# Nanobody contacts on a helical face of a Microbacterium TetR regulator

A surface that mixes exposed hydrocarbon with charged groups poses a chemical problem: a binder must cover the nonpolar side chains without stranding nearby charges away from water. The site considered here, a largely helical face of a TetR family transcriptional regulator from Microbacterium, was of this kind. The binder was a 121-residue nanobody.

Target sequence: MASSSDALNAHTESRARIAAYLERPREATSGCRIGRLTADPFVAADEELSASVARYFLDLIGLVADVFEEQGLDGGVARDRATAAVAVIQGGYVLSRATGDEEMMRAAVRGFLGLVDAPQRPEGDS

Starting nanobody: QVQLVESGGGLVQAGGSLRLSCAASGYISNIYIMGWFRQAPGKEREGVAAMNLIRDKALYADSVKGRFTISRDKGKNTVYLQMDSLKPEDTATYYCAAYTLNDDGGVHRQWGQGTQVTVSS

A model of the two together, with the target as the first chain:
């Protein structure tokens, strides 16, 4: 959570900004502090706390989507990709904690960046 | 940071009662919920009861409804868990949890160190 906005603003090109956010060092085997609250029964049952957790993720997705829009992506596509990027980080936390291996986070990020960088599968392949 | 100190655990016969307390100290102005979890050996930690300190609303796990009551001191960040009609299945380490909500919407959960409750047949 700390420094997510800083990582997104660290570079002038949007692809580099996305990579900086995704590749930011994390203590992945410890899990995501906010992400772990999504399963907490008292958070889930409380409207104010659940709304706060939701707001955290929605705001983060919005920041990442803004960077994708600066690349020229349509707003809907940008938001979907931003959602995927944030999901990759959350999944990286889950996998790293479950296995005790921080490489799981790095592998998830590499996989996502590889998909984002791949040429679209075309009817008119360039 | 919030510090949590639990007390009131112990050994009791089935059918008996215990009262747990949890006092919060340190940076307490943003505490929104205080509650109790429990964990028996070999089992997952599970929610037992919680009190929303702003709305004065209590929530209970089904397994303890009607037997356990959570309450608070007026004007303090201290909660109590009155445990009546105790059963051997209630044997566990009981952990206090406090949930803070910051002005900017950040949420944090803090754990206490736990207190042992043992209910003998």
């Amino acid at each position: 959570m700390a420094s997510s906005s800083d990582a997104l603003n660290a570079h002038t090109e949007s692809r580099a900004r996305i990579a900086a956010y995704l590749e930011r060092p994390r203590e992945a085997t410890s899990g995501c502090r906010i992400g772990r609250l999504t399963a907490d029964p008292f958070v889930a049952a409380d409207e104010e706390l659940s709304a706060s957790v939701a707001r955290y993720f929605l705001d983060l997705i919005g920041l990442v989507a803004d960077v994708f829009e600066e690349q020229g992506l349509d707003g809907g596509v940008a938001r979907d990709r931003a959602t995927a990027a944030v999901a990759v980080i959350q999944g990286g936390y889950v996998l790293s904690r479950a296995t005790g291996d921080e490489e799981m986070m790095r592998a998830a990020v590499r996989g996502f960046l590889g998909l984002v960088d791949a040429p679209q599968r075309p009817e008119g392949d360039s | 940071q919030v510090q949590l100190v639990e007390s009131g655990g112990g050994l009791v016969q089935a059918g008996g009662s215990l009262r747990l307390s949890c006092a919060a100290s340190g940076y307490i102005s943003n505490i929104y919920i205080m509650g109790w979890f429990r964990q028996a050996p070999g089992k997952e930690r599970e929610g037992v009861a919680a009190m929303n300190l702003i709305r004065d609303k209590a929530l209970y796990a089904d397994s303890v409804k009607g037997r356990f009551t959570i309450s608070r001191d007026k004007g303090k960040n201290t909660v109590y868990l009155q445990m009546d009609s105790l059963k051997p299945e209630d044997t566990a380490t009981y952990y206090c949890a406090a949930y803070t909500l910051n002005d900017d919407g950040g949420v944090h959960r803090q754990w206490g160190q736990g207190t042992q409750v043992t209910v003998s047949s």

All structures and binding effects were computed estimates that would require confirmation by experiment. Residues were numbered sequentially along each chain, without an antibody numbering scheme. Each candidate was built from and compared with the current lead, initially the starting nanobody.

## The aspartate contacts and CDR1

The first candidate combined N52D in CDR2 with Y99F in CDR3. Binder Asn52 had hydrogen-bonded to target Asp46, while Tyr99 had hydrogen-bonded to target Asp40 and lain against Phe42, Val43 and Leu49. The predicted interface was much less stable, and no reliable binding geometry emerged. Each edit removed a hydrogen-bond donor facing a carboxylate, and Asp52 probably added repulsion, although their shares could not be separated.

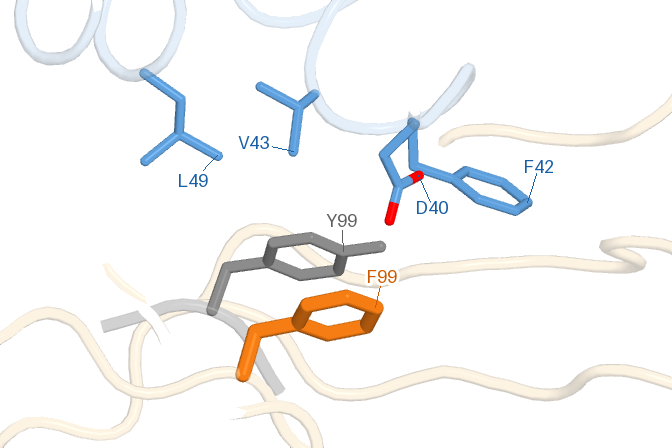
Y99F beside target Asp40, Phe42, Val43 and Leu49, with the old side chain in gray, the new in orange and target residues in blue. Dashes in these pictures mark polar contacts in a single prediction; the text counts only contacts that most of the models share.

Y32L and I33V altered CDR1, where both original residues had touched target Asp46 and Leu49, and Tyr32 also Glu48. The calculations indicated that the pair disfavored complex formation. The variant could not be placed with confidence, but the smaller side chains may have covered Leu49 less well.

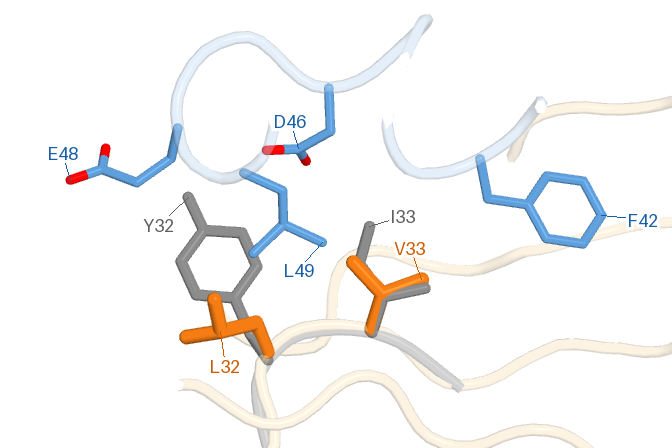
Y32L and I33V, laid onto the earlier pose, near target Asp46, Glu48 and Leu49.

## CDR3 and its neighbors around Leu37 and Phe42

V107M and H108Y replaced a valine that had rested on target Leu37 and Leu49 and a histidine that had met target Arg33. Modelled binding was far weaker than in the current lead, with no dependable pose. Both replacements were larger, so crowding was a possible cause.

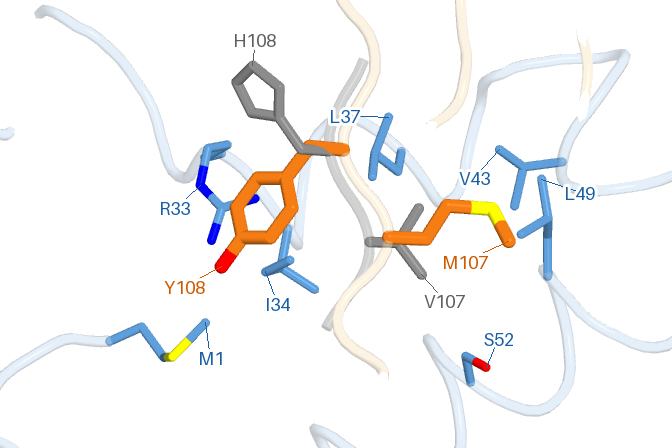
V107M and H108Y, laid onto the earlier pose, near target Arg33, Leu37 and Leu49.

Y32A and Y99R removed two binder tyrosines, the first from target Asp46, Glu48 and Leu49 and the second from Asp40 and its nonpolar neighbors. This candidate was predicted to bind much less strongly, and its orientation was uncertain. Arginine could in principle pair with Asp40, but was probably a poor substitute for a ring among hydrophobic residues, while alanine offered little surface.

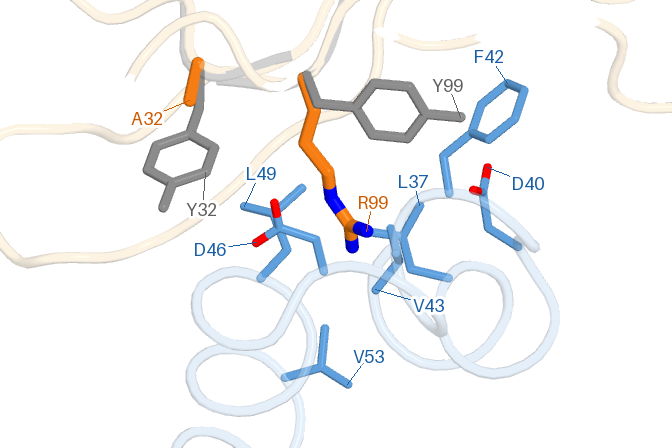
Y32A and Y99R, laid onto the earlier pose, near target Asp40, Phe42, Asp46 and Leu49.

A50I enlarged a CDR2 residue that had touched target Phe42, and Y99V shortened the tyrosine spanning target Asp40, Phe42, Val43 and Leu49. The computed interface was far less stable and lacked a trustworthy geometry. Valine could not donate the hydrogen bond to Asp40, and isoleucine may have been too bulky beside Phe42.

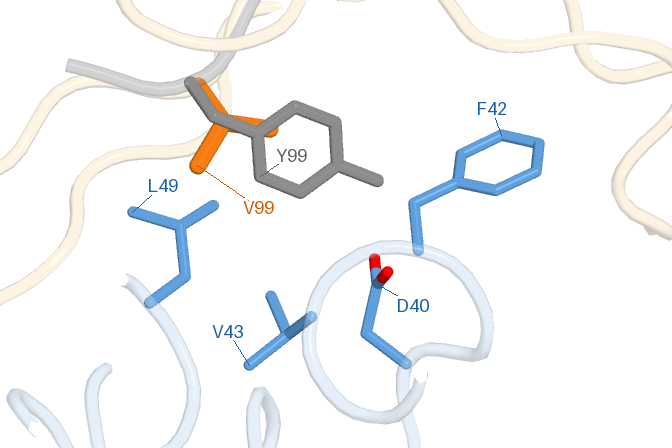
Y99V, laid onto the earlier pose, with target Asp40, Phe42, Val43 and Leu49.

H108R and R109N shifted an arginine along CDR3. Binder His108 had contacted target Arg33, and binder Arg109 had formed a salt bridge with target Asp40 while lying against Leu37 and close to the like-charged Arg36. The calculations strongly disfavored this complex and left its arrangement unresolved. The edits presumably exchanged a useful ion pair for repulsion from target Arg33.

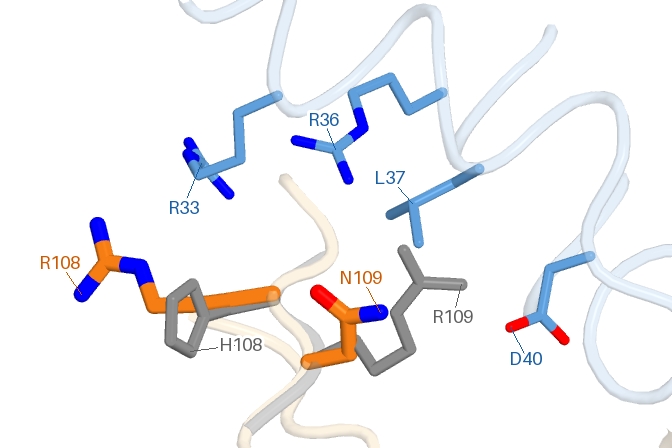
H108R and R109N, laid onto the earlier pose, near target Arg33, Arg36, Leu37 and Asp40.

Y99M and H108E revisited the tyrosine bonded to target Asp40 and the histidine beside target Arg33. Predicted binding was much weaker than in the current lead, again without a credible pose. Any attraction between glutamate and Arg33 apparently did not compensate. Every replacement of Tyr99 had lacked its phenolic hydroxyl, which suggested a role for that group, though each had come with a second edit.

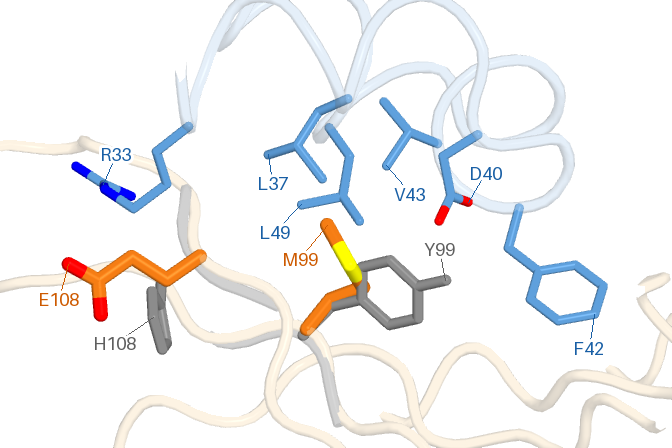
Y99M and H108E, laid onto the earlier pose, near target Arg33, Asp40, Phe42 and Leu49.

## The Ile34 and Tyr56 patch and the adjoining helix

A58P in CDR2 and G106L in CDR3 changed two residues that had made no persistent contact with the target. With these edits the nanobody was expected to bind more strongly, and it became the current lead. Leu106 settled against target Ile34 and Tyr56, while Pro58 stayed out of contact. Elsewhere, binder Arg55 gained a salt bridge to target Glu48, and binder Tyr32 lost its packing against Asp46. Burial of additional nonpolar surface was the likeliest explanation, although proline might also have helped by stiffening CDR2.

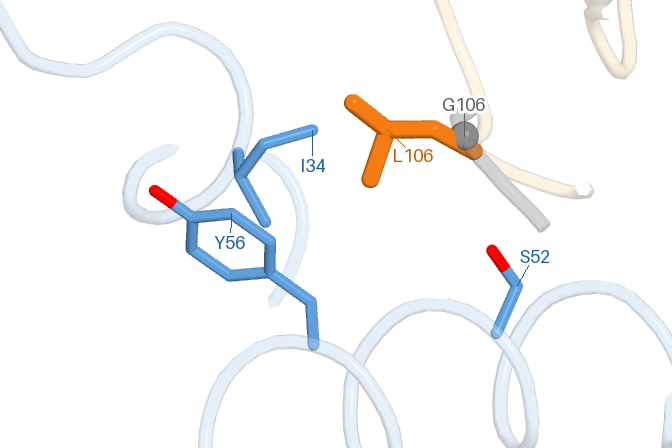
G106L with target Ile34, Ser52 and Tyr56.

N52D was then paired with L106P, altering the donor to target Asp46 and the leucine on target Ile34 and Tyr56. The modelled interface was much less stable, and no convincing placement was found. Aspartate again risked repelling Asp46, and proline may have both shortened the reach of position 106 and distorted the loop.

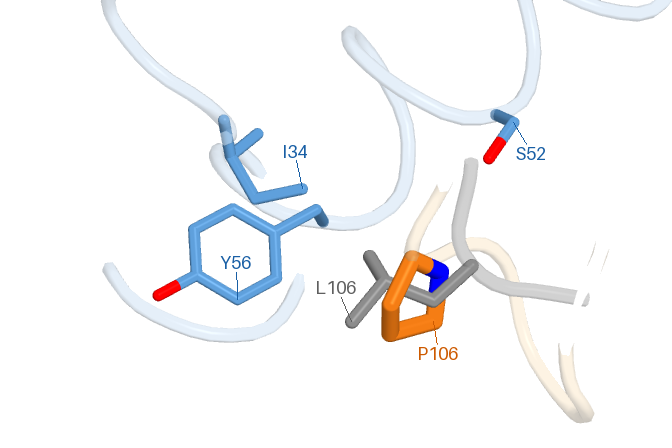
L106P, laid onto the earlier pose, with target Ile34, Ser52 and Tyr56.

L59I changed a CDR2 residue resting on target Phe42, and L106D replaced the leucine covering target Ile34 and Tyr56. The calculations indicated less favorable complex formation. Ile59 kept Phe42 and added target Ala45, whereas Asp106 made no lasting contact. Binder Tyr32 and Leu101 picked up packing on target Asp46 and Glu48, respectively, but the salt bridge from binder Arg55 and a backbone hydrogen bond from Val107 to target Ser52 disappeared. A carboxylate was probably ill suited to the hydrophobic patch.

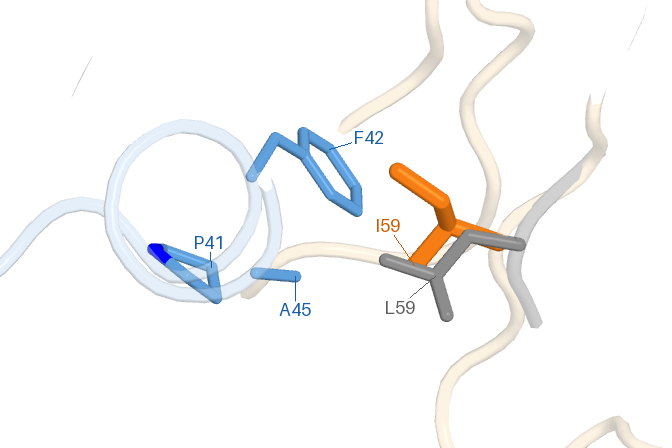
L59I with target Pro41, Phe42 and Ala45.

L101V and V107Y altered two CDR3 residues that shared target Leu49. Val107 had also touched target Leu37 and Ser52, bonding to the latter through its backbone. Binding was computed to be far weaker than in the current lead, and the pose was indeterminate. As with methionine earlier, a larger residue at 107 may not have fitted, though the shorter Val101 could also have contributed.

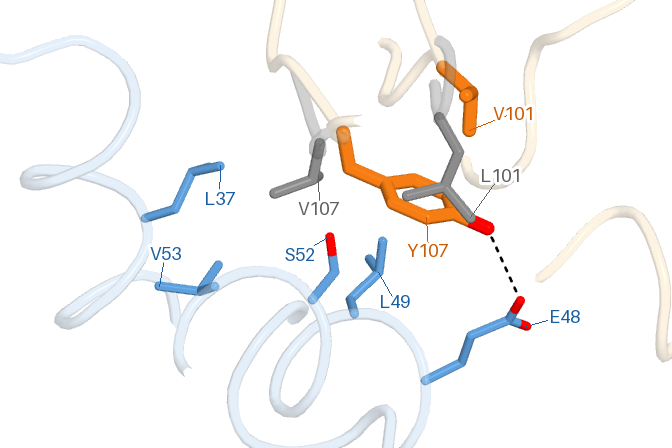
L101V and V107Y with target Leu37, Leu49, Ser52 and Val53.

## The rim formed by Glu48, Ser52 and Arg55

Y32E replaced a tyrosine that, in the current lead, had hydrogen-bonded to target Glu48 and packed against it and Leu49. The accompanying G105Q replaced a CDR3 glycine whose backbone had bonded to target Ser52. This candidate was predicted to bind more strongly and was carried forward. The Gln105 backbone bonded to both Ser52 and target Arg55, and binder Leu101 gained contact with Glu48. Glu32 still touched Leu49 but sat near the like-charged Glu48, which lost its salt bridge to binder Arg55. Better seating of CDR3 may have outweighed that cost, but the contacts did not fully explain the gain.

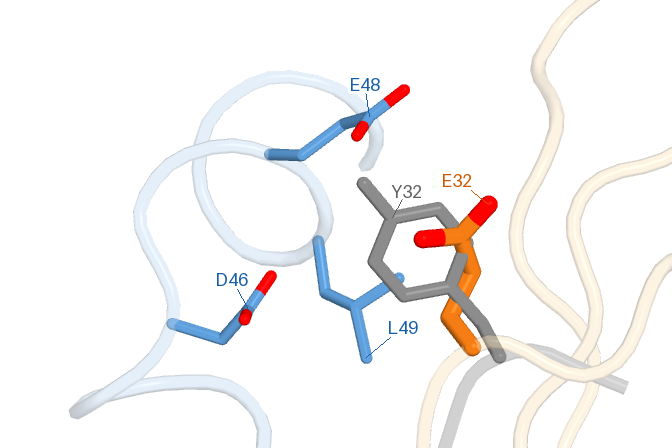
Y32E with target Asp46, Glu48 and Leu49.

Q105L and L106F changed the glutamine bonded to target Ser52 and Arg55 and the leucine on target Ile34 and Tyr56. The predicted interface was less stable. Leu105 made no sustained contact, and Phe106 kept Tyr56 but not Ile34. Because the lost hydrogen bonds had involved the backbone, the loop had probably shifted, perhaps to accommodate the rigid ring.

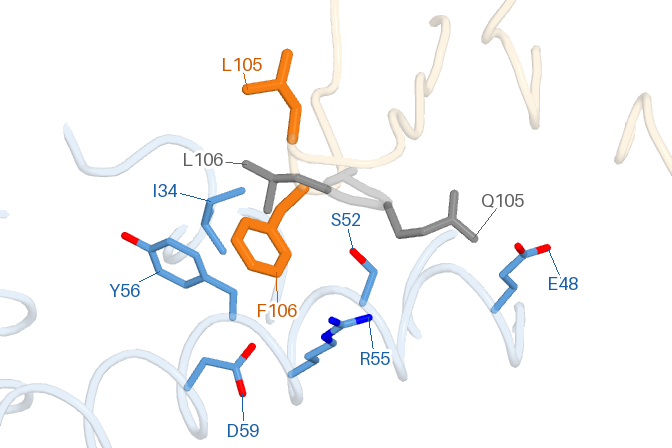
Q105L and L106F with target Ile34, Ser52, Arg55 and Tyr56.

## The contacts around Leu49 and Asp40

E32Y restored tyrosine in place of the glutamate near target Glu48 and Leu49, while I33M replaced the isoleucine touching target Asp46 and Leu49. The calculations favored complex formation, making this candidate the current lead. Tyr32 hydrogen-bonded to Asp46 and lay against Asp46, Glu48 and Leu49, and Met33 retained the partners of isoleucine. Binder Leu59 gained target Ala45, while Tyr99 lost Phe42. Exchanging a repelled charge for a donor plausibly helped, but the contribution of methionine was not isolated.

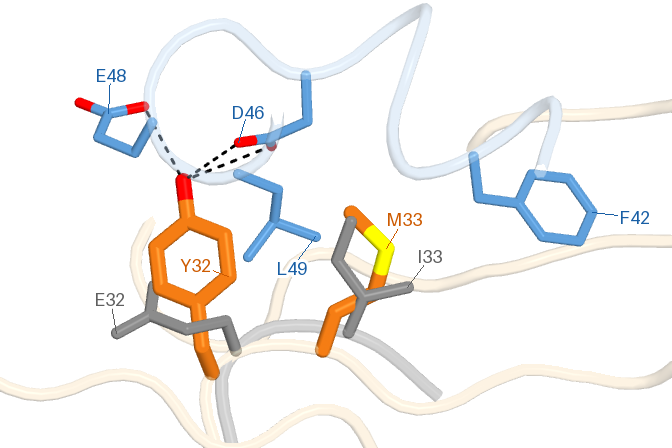
E32Y and I33M with target Phe42, Asp46, Glu48 and Leu49.

L101I and R109M changed the leucine on target Leu49 and the arginine that had paired with target Asp40, near Leu37 and Arg36. Modelled binding was far weaker than in the current lead. Ile101 and Met109 preserved the contacts with Leu49 and Leu37, and binder Gln105 gained a hydrogen bond to target Arg55, but the salt bridge was gone. That ion pair was probably worth more than relief from the repulsion of Arg36.

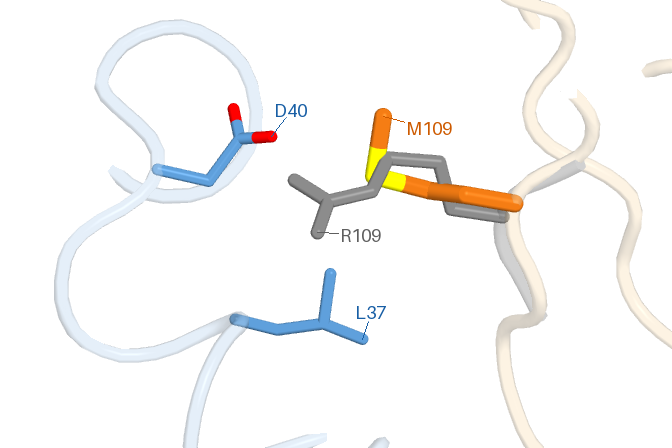
R109M with target Leu37 and Asp40.

## Requirements of the site

The best design overall carried I33M, A58P, G105Q and G106L. It was predicted to bind far better than the starting nanobody, with a confidently modelled interface.

Final nanobody: QVQLVESGGGLVQAGGSLRLSCAASGYISNIYMMGWFRQAPGKEREGVAAMNLIRDKPLYADSVKGRFTISRDKGKNTVYLQMDSLKPEDTATYYCAAYTLNDDQLVHRQWGQGTQVTVSS

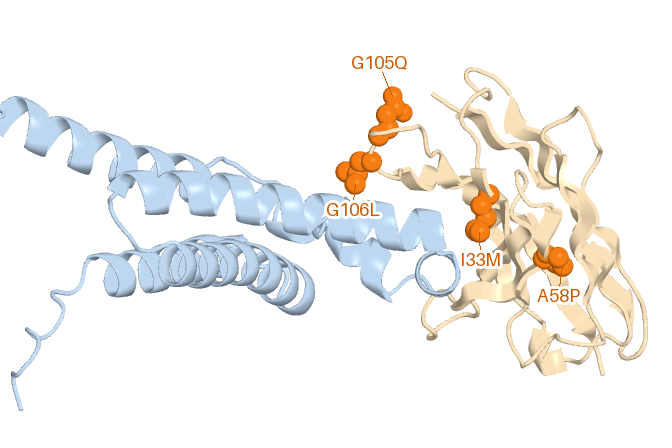
The final complex, with the target in pale blue, the binder in pale orange and side chains differing from the start as orange spheres.

The predictions favored donors and positive charges facing the target's carboxylates: binder Tyr99 and Arg109 at Asp40, Tyr32 and Asn52 at Asp46, and Arg55 at Glu48. Between these, they favored closely fitted nonpolar side chains. Binder Met33, Leu101 and Val107 covered target Leu49, binder Phe37, Ala50 and Leu59 surrounded target Phe42, and binder Leu106 reached target Ile34 and Tyr56. The backbones of binder Gln105 and Val107 held CDR3 against target Ser52.

Since all edits were made in pairs, the cautions for individual positions remained inferences. The predictions argued against replacing binder Tyr99 or Arg109, enlarging Val107, introducing aspartate at 52, or exchanging Leu106 for a charged, cyclic or aromatic residue. Position 32 appeared to tolerate glutamate, but the best predicted design kept tyrosine there.